The target is a halobacterial output domain-containing protein from Natronoarchaeum.

Target sequence: MSSTALSDESARTVAEKVVDAISDAEGEAATELTPPLYDAIDPEALDAVTESMNSEGTIAFEYCGHEVRVDGDGEISIDG

Starting antibody Fv, with heavy (HC) and light (LC) chains each numbered sequentially: VH: EVQLVQSGAEVKKPGESLKISCKGSGYTFTYYLIGWVRQMPGKGLEWMGIILVEDDLTRYSPSFQGQVTISADKSISTAYLQWSSLKASDTAMYYCARTNVFSMSMEFWGQGTLVTVSS VL: DIQMTQSPSSLSASVGDRVTITCRASQSYGYRLNWYQQKPGKAPKLLIYAASSLQSGVPSRFSGSGSGTDFTLTISSLQPEDFATYYCQQGPFSSGTFGQGTKVEVK

Backbone model:
């Protein structure tokens, strides 16, 4: 089995993936993001919507000045 | 710029059907939620439901489940609110709004559609 | 069913006053409470999201605070354009709920 598969990613929610992506894009720790994601978001709602979309669907929203896009497979893209 | 433009005012009789529209522009319409809000004359705001336009995924307030239909036509960037049989109590202003899935905040609002149902 | 209760239902104030409006939720949804302003004949306008985050373009005299079930909107120095009705709104993805509104009137 390839060790390049990241086992921790199978446990991460879409919301956690979003925080990580924005943290990387901003160059700031997740705890420094404003507003803090967990104060501004219902992560269970985001996960529920993503699970209901077909794999070709996309939902977008603004967070920390970025346009965040999430597809039906849970893949994240930011600003582009 | 993000804009939501709603169809014009309607005067109807009880029992008639009605479909009002909300056309989005200035953004990728299929990527966002559209919510609907009712405001009866002299009253507060009431959340009716939402639609994810791309997949026609809808969610209704319990008070409106079975009372209205929310739909969209993504080829013309338009969401709809529809009644099969209007009642006098449906007399109200109806707003559409683009909704942020994170906060469930309604960030951009249409101008409203006044629906008057009277005998 | 989620209930949002605003206090007061109306108030009279003068330009320059500090105005405080409260919102109490029947259940906690954390910090996911939004505040809106509505003037007669106009669509609502988002002021505050996530309890305390100021929407772009909203004057800094507006602020929000609170968590859990008790939330507050504050206008630090009321301006003539701030006479309006204010609504709080909270709920999970599937059942947003508005408070009944607070009308701020000229004294």
């Amino acid at each position: 089995m390839s060790s390049t598969a990241l086992s921790d990613e199978s446990a991460r929610t879409v919301a956690e993936k979003v925080v990580d992506a924005i943290s990387d894009a901003e160059g700031e720790a997740a705890t420094e993001l404003t507003p803090p994601l967990y104060d501004a978001i219902d992560p269970e709602a985001l996960d529920a919507v993503t699970e209901s979309m077909n794999s070709e669907g996309t939902i977008a929203f603004e967070y920390c000045g970025h346009e965040v896009r999430v597809d039906g497979d849970g893949e994240i893209s930011i600003d582009g | 710029e993000v804009q939501l433009v709603q169809s014009g005012a309607e005067v109807k009789k009880p029992g008639e059907s009605l479909k009002i529209s909300c056309k989005g522009s200035g953004y990728t319409f299929t990527y966002y939620l559209i919510g609907w809000v009712r405001q009866m004359p002299g009253k507060g705001l009431e959340w009716m439901g939402i639609i994810l336009v791309e997949d026609d995924l809808t969610r209704y307030s319990p008070s409106f489940q079975g009372q209205v239909t929310i739909s969209a036509d993504k080829s013309i960037s338009t969401a709809y609110l529809q009644w099969s049989s209007l009642k006098a109590s449906d007399t109200a202003m109806y707003y559409c709004a683009r909704t942020n899935v994170f906060s469930m905040s309604m960030e951009f609002w249409g101008q409203g559609t006044l629906v008057t149902v009277s005998s | 069913d989620i209930q949002m209760t605003q206090s007061p239902s109306s108030l009279s104030a003068s330009v320059g006053d500090r105005v405080t409006i409260t919102c109490r939720a029947s259940q906690s949804y954390g910090y996911r409470l939004n505040w809106y302003q509505q003037k007669p004949g106009k669509a609502p306008k988002l002021l505050i999201y996530a309890a305390s985050s100021l929407q772009s373009g909203v004057p800094s005299r507006f602020s929000g605070s609170g968590s859990g079930t008790d939330f507050t909107l504050t206008i630090s120095s009321l301006q003539p354009e701030d006479f309006a009705t204010y609504y709080c709104q909270q709920g999970p993805f599937s059942s947003g709920t508005f408070g009944q509104g607070t009308k701020v009137e000229v004294k």

However plausible they sound, all structures and binding effects here are computed, not measured.

Q: The first design is HC N100R + V101F + F102I. HC N100 hydrogen-bonds to the backbone of target E62, HC V101 touches target I59 and F61, and HC F102 meets target L37, I41, F61 and Y63 while pairing backbones with D42. Quick sanity check: gain, loss, or wash?

A: A predicted wash, so the starting design remains the parent, the best so far. HC F101 also reaches target I41, A45 and V49, but HC I102 covers less surface, and the bonds to target E62 and D42 disappear. Gains and losses may cancel.

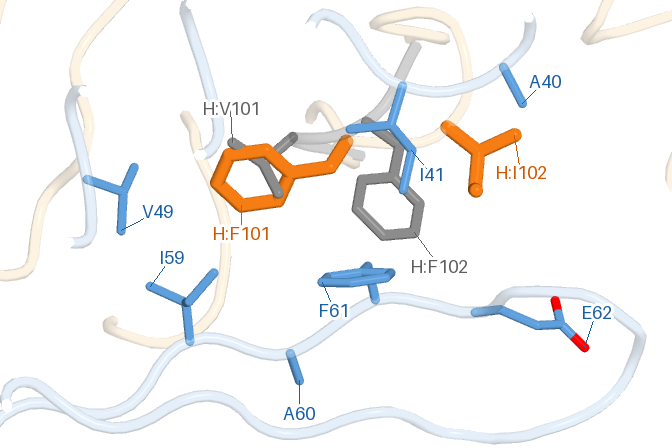
HC V101F and F102I near target I41, V49, I59 and F61, with old side chains gray, new ones orange and target residues blue. Dashes in these pictures mark polar contacts in a single prediction; the description keeps to bonds found in a majority of the models.

Q: HC L57, in CDR-H2, rests against target S52. Briefly: HC L57D and binding?

A: No real effect is predicted. The aspartate finds no lasting partner, which suggests that the leucine contributes little in this parent.

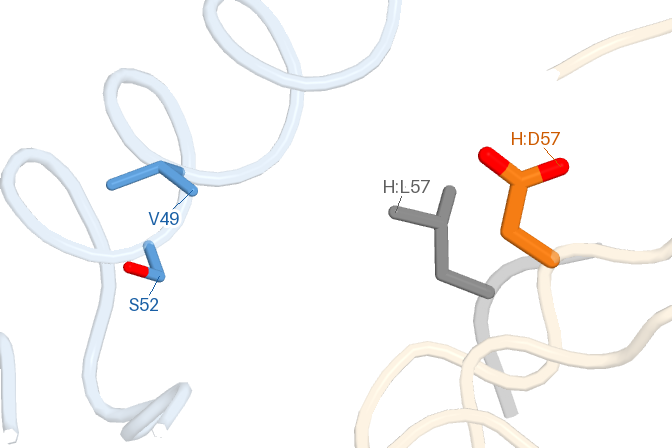
HC L57D beside target V49 and S52.

Q: HC aside, LC A50 in CDR-L2 touches target A40. Can you tell me if LC A50W compromises binding?

A: No, predicted binding is intact. The tryptophan extends to target P35, but elsewhere CDR-H2 trades its contacts with target M53 and N54 for others. The added bulk seems tolerated but unrewarded.

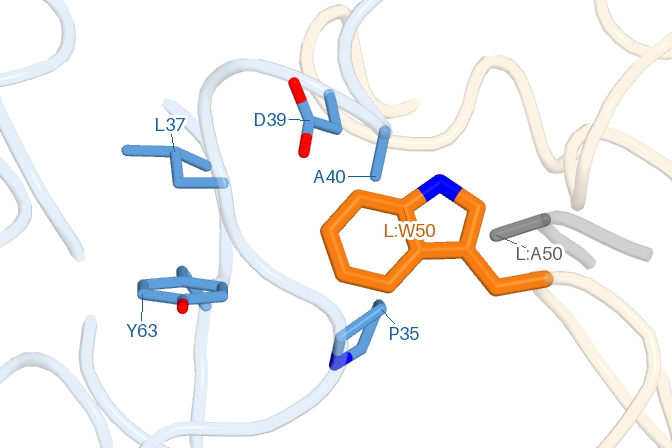
LC A50W near target P35, D39 and A40.

Q: HC Y32 touches target A60 and hydrogen-bonds to E67, HC L33 touches target I59, and HC N100 bonds to the backbone of target E62. Does HC Y32T + L33Y + N100I confer improved recognition of the target?

A: No, predicted recognition worsens sharply. The antibody can't be placed reliably, so there are no new contacts to inspect. Lost hydrogen bonds or crowding by the new tyrosine could be responsible, but no swap can be singled out.

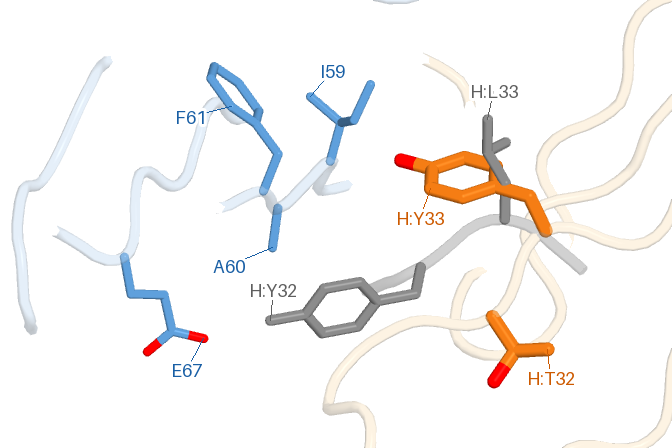
HC Y32T and L33Y with target I59, A60 and E67.

Q: HC L52, in CDR-H2, lies against target M53 and I59. Is HC L52F a gain, a loss, or a wash?

A: A predicted gain, and this design becomes the parent. The phenylalanine keeps those partners and adds target V49, while HC D55 shifts its hydrogen bonding from target N54 to S52 and the M53 backbone. The ring probably fills the greasy space between the target's helix and strand more completely.

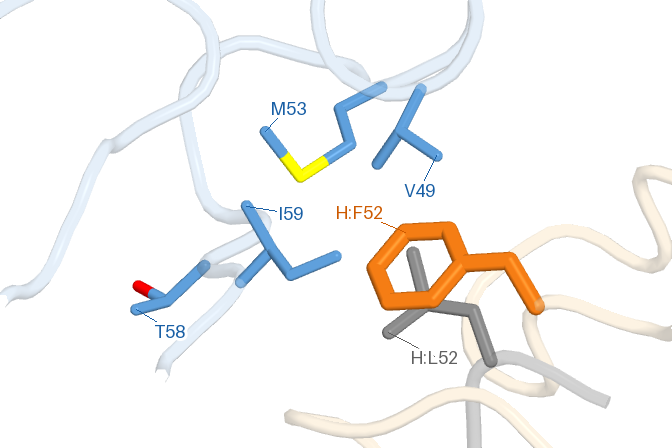
HC L52F among target V49, M53 and I59.

Q: Now HC F52 touches target V49, M53 and I59, HC L57 lies along target A48, V49 and S52, and LC Y31 meets target D39 and A40. Briefly: HC F52S + HC L57Y + LC Y31N and binding?

A: The combination greatly impairs predicted binding. HC S52 hardly reaches the target, HC Y57 keeps the leucine's partners, and LC N31 touches only target D39. Emptying the space that HC F52 filled is a likely cause, though this design doesn't isolate it.

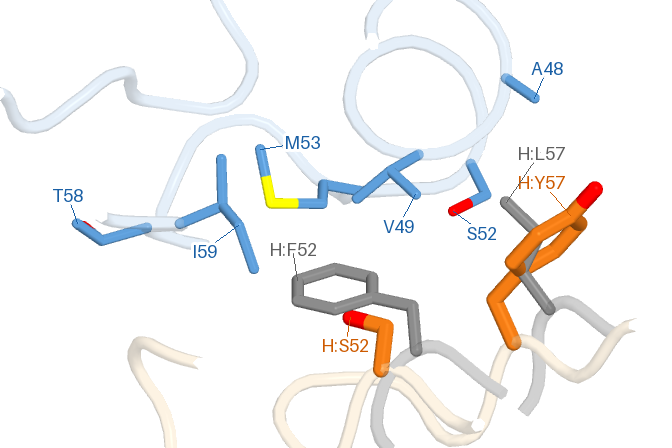
HC F52S and L57Y near target A48, V49, S52 and I59.

Q: LC F93, in CDR-L3, covers target A45 and A48, and its backbone hydrogen-bonds to target D42. Can you tell me if LC F93L compromises binding?

A: Yes, modelled binding is compromised. The leucine retains only target A45. Alanines leave a fairly flat helix surface, which a broad ring probably covers better than a shorter, branched side chain.

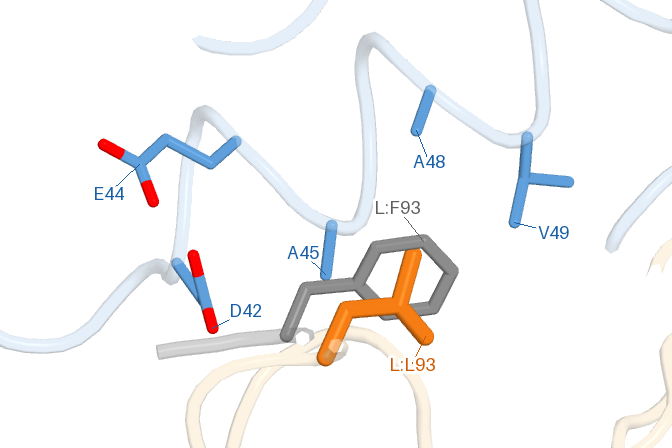
LC F93L beside target D42, A45 and A48.

Q: LC Y31, in CDR-L1, touches target D39 and A40 and pairs backbones with D39. Does LC Y31N alone improve recognition of the target?

A: No; predicted recognition is essentially unaffected. The ring's packing goes, but the backbone bond, which needs no tyrosine, survives. This points to the HC swaps as the likelier trouble in HC F52S + HC L57Y + LC Y31N.

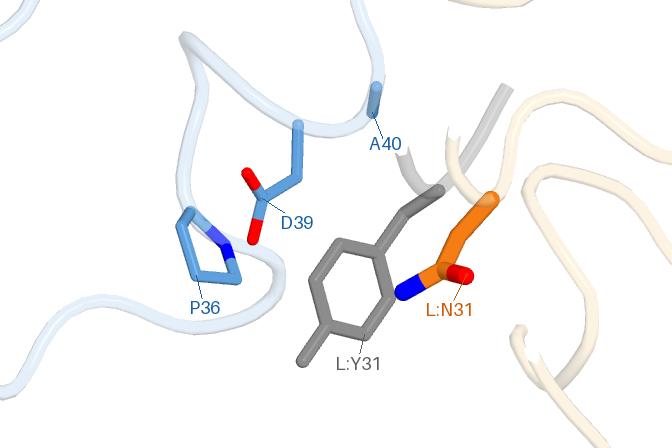
LC Y31N near target P36, D39 and A40.

Q: HC L57 lies on the target helix at A48, V49 and S52. Quick check on HC L57S: gain, loss, or wash?

A: A predicted loss. The serine only grazes target S52. Aspartate was tolerated here, but in the starting design, where the leucine touched only target S52. Alongside HC F52 it covers more of the helix, so there is presumably more to lose.

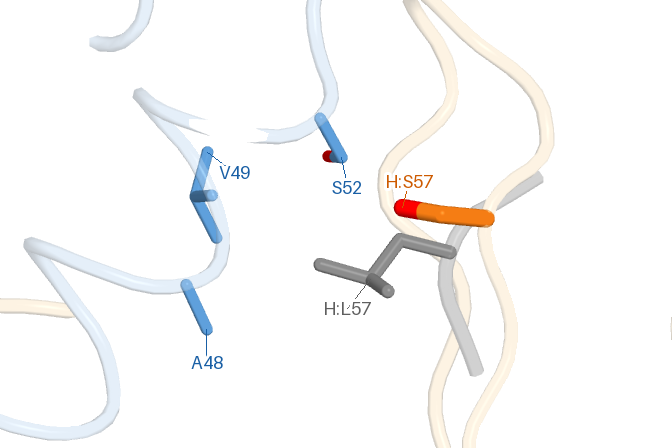
HC L57S facing target A48, V49 and S52.

Q: HC Y31 lies across target T58, A60 and R69 and pairs backbones with A60. HC M104 touches target D42, which LC P92 just brushes. Briefly: HC Y31R + HC M104K + LC P92H and binding?

A: Predicted binding is severely impaired, and no trustworthy arrangement of the complex emerges to explain why. An arginine near target R69 might be repelled, but any of the swaps could be responsible.

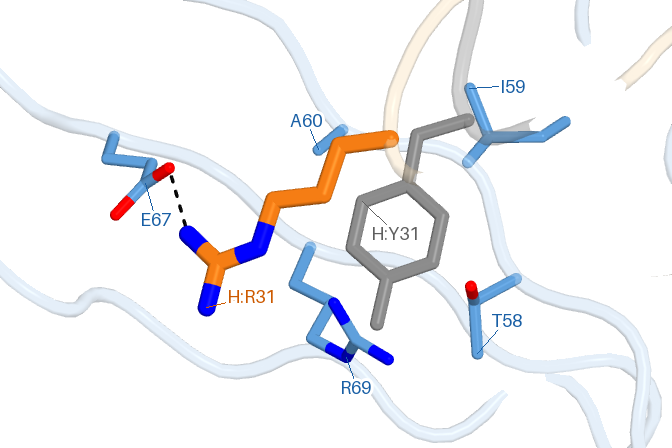
HC Y31R with target T58, A60 and R69.

Q: Back to LC Y31, which sits against target D39 and A40. Can you tell me if LC Y31L compromises binding?

A: No, binding is expected to stay intact. The leucine gives up target A40 but still touches D39 and keeps the backbone bond. As with asparagine, the main chain seems to matter more than the ring.

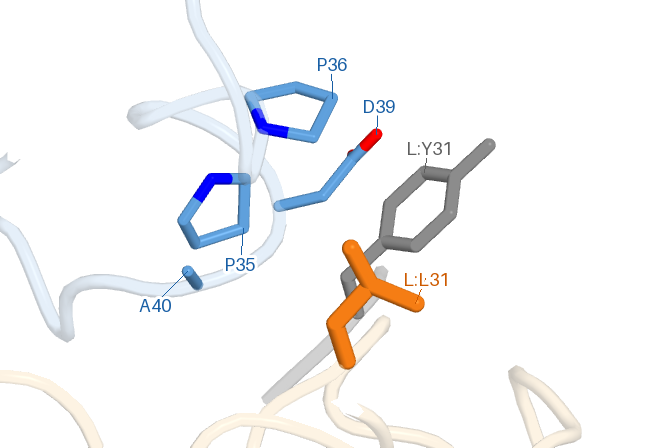
LC Y31L near target P36, D39 and A40.

Q: HC L57 still faces target A48, V49 and S52. Does HC L57F confer improved recognition?

A: Yes, predicted recognition improves greatly, and this is the new parent. The phenylalanine has the same partners, so their identity doesn't explain the gain, though a flat ring may cover them more snugly. Elsewhere, HC L33 regains target I59 and HC N100 regains its bond to the target E62 backbone, perhaps reflecting a better-seated antibody.

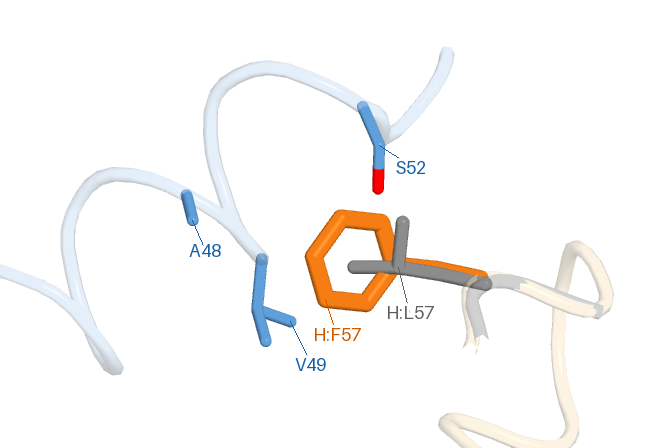
HC L57F facing target A48, V49 and S52.

Q: HC Y31 covers target T58, A60 and R69. HC F102 nestles among target V18, I22, A40, I41, F61 and Y63, and LC Y31 now meets target P35, P36 and D39. Quick sanity check on HC Y31G + HC F102L + LC Y31Q: gain, loss, or wash?

A: A large predicted loss. HC G31 keeps only its backbone bond to target A60, HC L102 stays in the hydrophobic pocket, and LC Q31 loses the target prolines and its backbone bond to D39. Glycine strips away packing and may loosen CDR-H1, making it a suspect, though an unproven one.

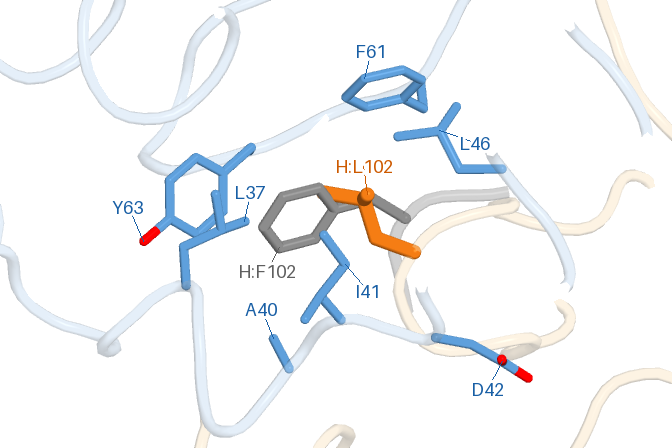
HC F102L among target L37, I41, F61 and Y63.

Q: Take that pocket by itself, with HC F102 reaching as far as target V18 and I22. Briefly: HC F102L alone and binding?

A: No appreciable effect is computed, and the parent stays. The leucine keeps target V18, I41, F61 and Y63 and the backbone bond to D42, so the pocket apparently doesn't require a ring. The previous loss more likely involves HC Y31G, LC Y31Q or both.

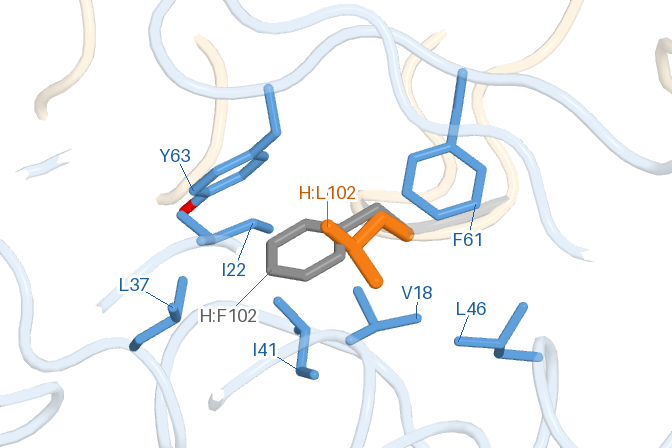
HC F102L among target V18, I41, F61 and Y63.

Q: Next to HC F102 in its pocket, HC S103 only brushes target A40, while LC P92 grazes target D42. Can you tell me if HC F102L + HC S103I + LC P92K compromises binding?

A: It doesn't; it strengthens predicted binding, and all three swaps enter the parent. HC L102 holds the pocket, and HC I103 joins it against target I41 and Y63. LC K92 makes only glancing contact with target D42 and E44, though its positive charge may suit them. LC R32 loses its salt bridge to target D42 but bonds to the backbones of Y38 and D39. Since HC F102L alone is neutral, the gain probably involves the isoleucine, the lysine or both.

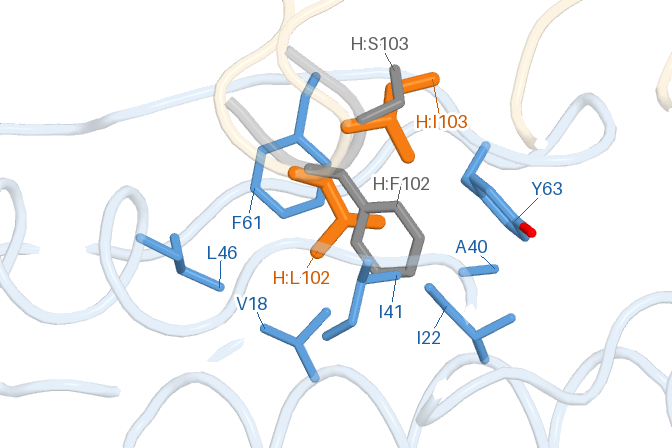
HC F102L and S103I near target A40, I41, F61 and Y63.

Q: LC S53, in CDR-L2, skims target T34 and P35. Does LC S53T improve recognition of the target?

A: No; modelled recognition is about the same. The threonine also skims target C64, but an extra methyl group at the rim probably buries too little to matter.

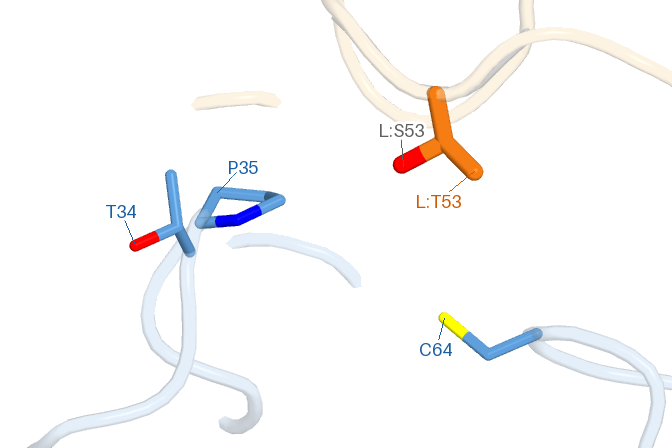
LC S53T near target T34, P35 and C64.

Q: HC V101 sits among target A45, L46, V49, I59 and F61. HC M104 lightly touches target D42 and A45, and LC G91 just reaches target D42. Is HC V101F + HC M104H + LC G91Y a gain, a loss, or a wash?

A: A predicted loss, despite new hydrogen bonds from HC H104 to target D42 and from LC Y91 to the target A40 backbone. HC F101 and LC F93 no longer touch target A45, and HC L33 leaves target I59. The new rings may crowd the middle of the interface, but the contacts don't settle the cause.

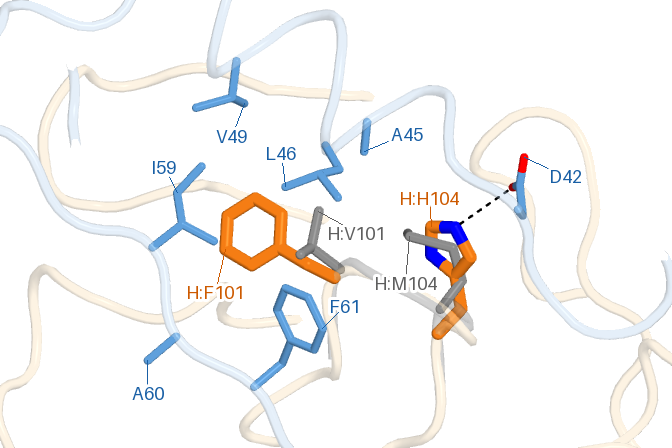
HC V101F and M104H near target D42, A45, V49 and F61.

The best design overall carries HC L52F + L57F + F102L + S103I together with LC P92K, and it is predicted to bind far better than the starting antibody.

Its sequence: VH: EVQLVQSGAEVKKPGESLKISCKGSGYTFTYYLIGWVRQMPGKGLEWMGIIFVEDDFTRYSPSFQGQVTISADKSISTAYLQWSSLKASDTAMYYCARTNVLIMSMEFWGQGTLVTVSS VL: DIQMTQSPSSLSASVGDRVTITCRASQSYGYRLNWYQQKPGKAPKLLIYAASSLQSGVPSRFSGSGSGTDFTLTISSLQPEDFATYYCQQGKFSSGTFGQGTKVEVK

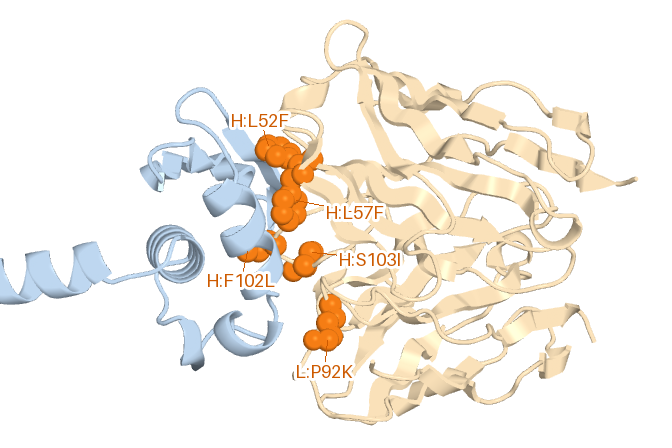
The whole final complex, with the target pale blue, the binder pale orange and the side chains that differ from the start as orange spheres.

So what does this target want? The predictions most clearly favor phenylalanines at HC 52 and HC 57, covering target A48, V49, S52, M53 and I59, and they prefer phenylalanine to leucine at LC 93, on the same helix. In CDR-H3 they favor a hydrophobic run of valine at HC 101, leucine or phenylalanine at HC 102 and isoleucine at HC 103, around target I41, F61 and Y63. That isoleucine is supported only in combination with HC L102 and with LC K92, near the acidic target D42 and E44.

Around this core, the favored design keeps hydrogen bonds to the target's backbone, including HC Y31 to A60, HC N100 to E62, HC L102 to D42 and LC Y31 to D39. The tyrosine at HC 31 looks worth keeping, although it is only ever replaced alongside other swaps, while LC 31, LC 50 and LC 53 tolerate the single swaps tried. The predictions argue against small polar residues in place of well-packed CDR-H2 hydrophobes, against combined swaps that disturb CDR-H1 along the target's strands, and against adding several bulky rings at once to the middle of the interface.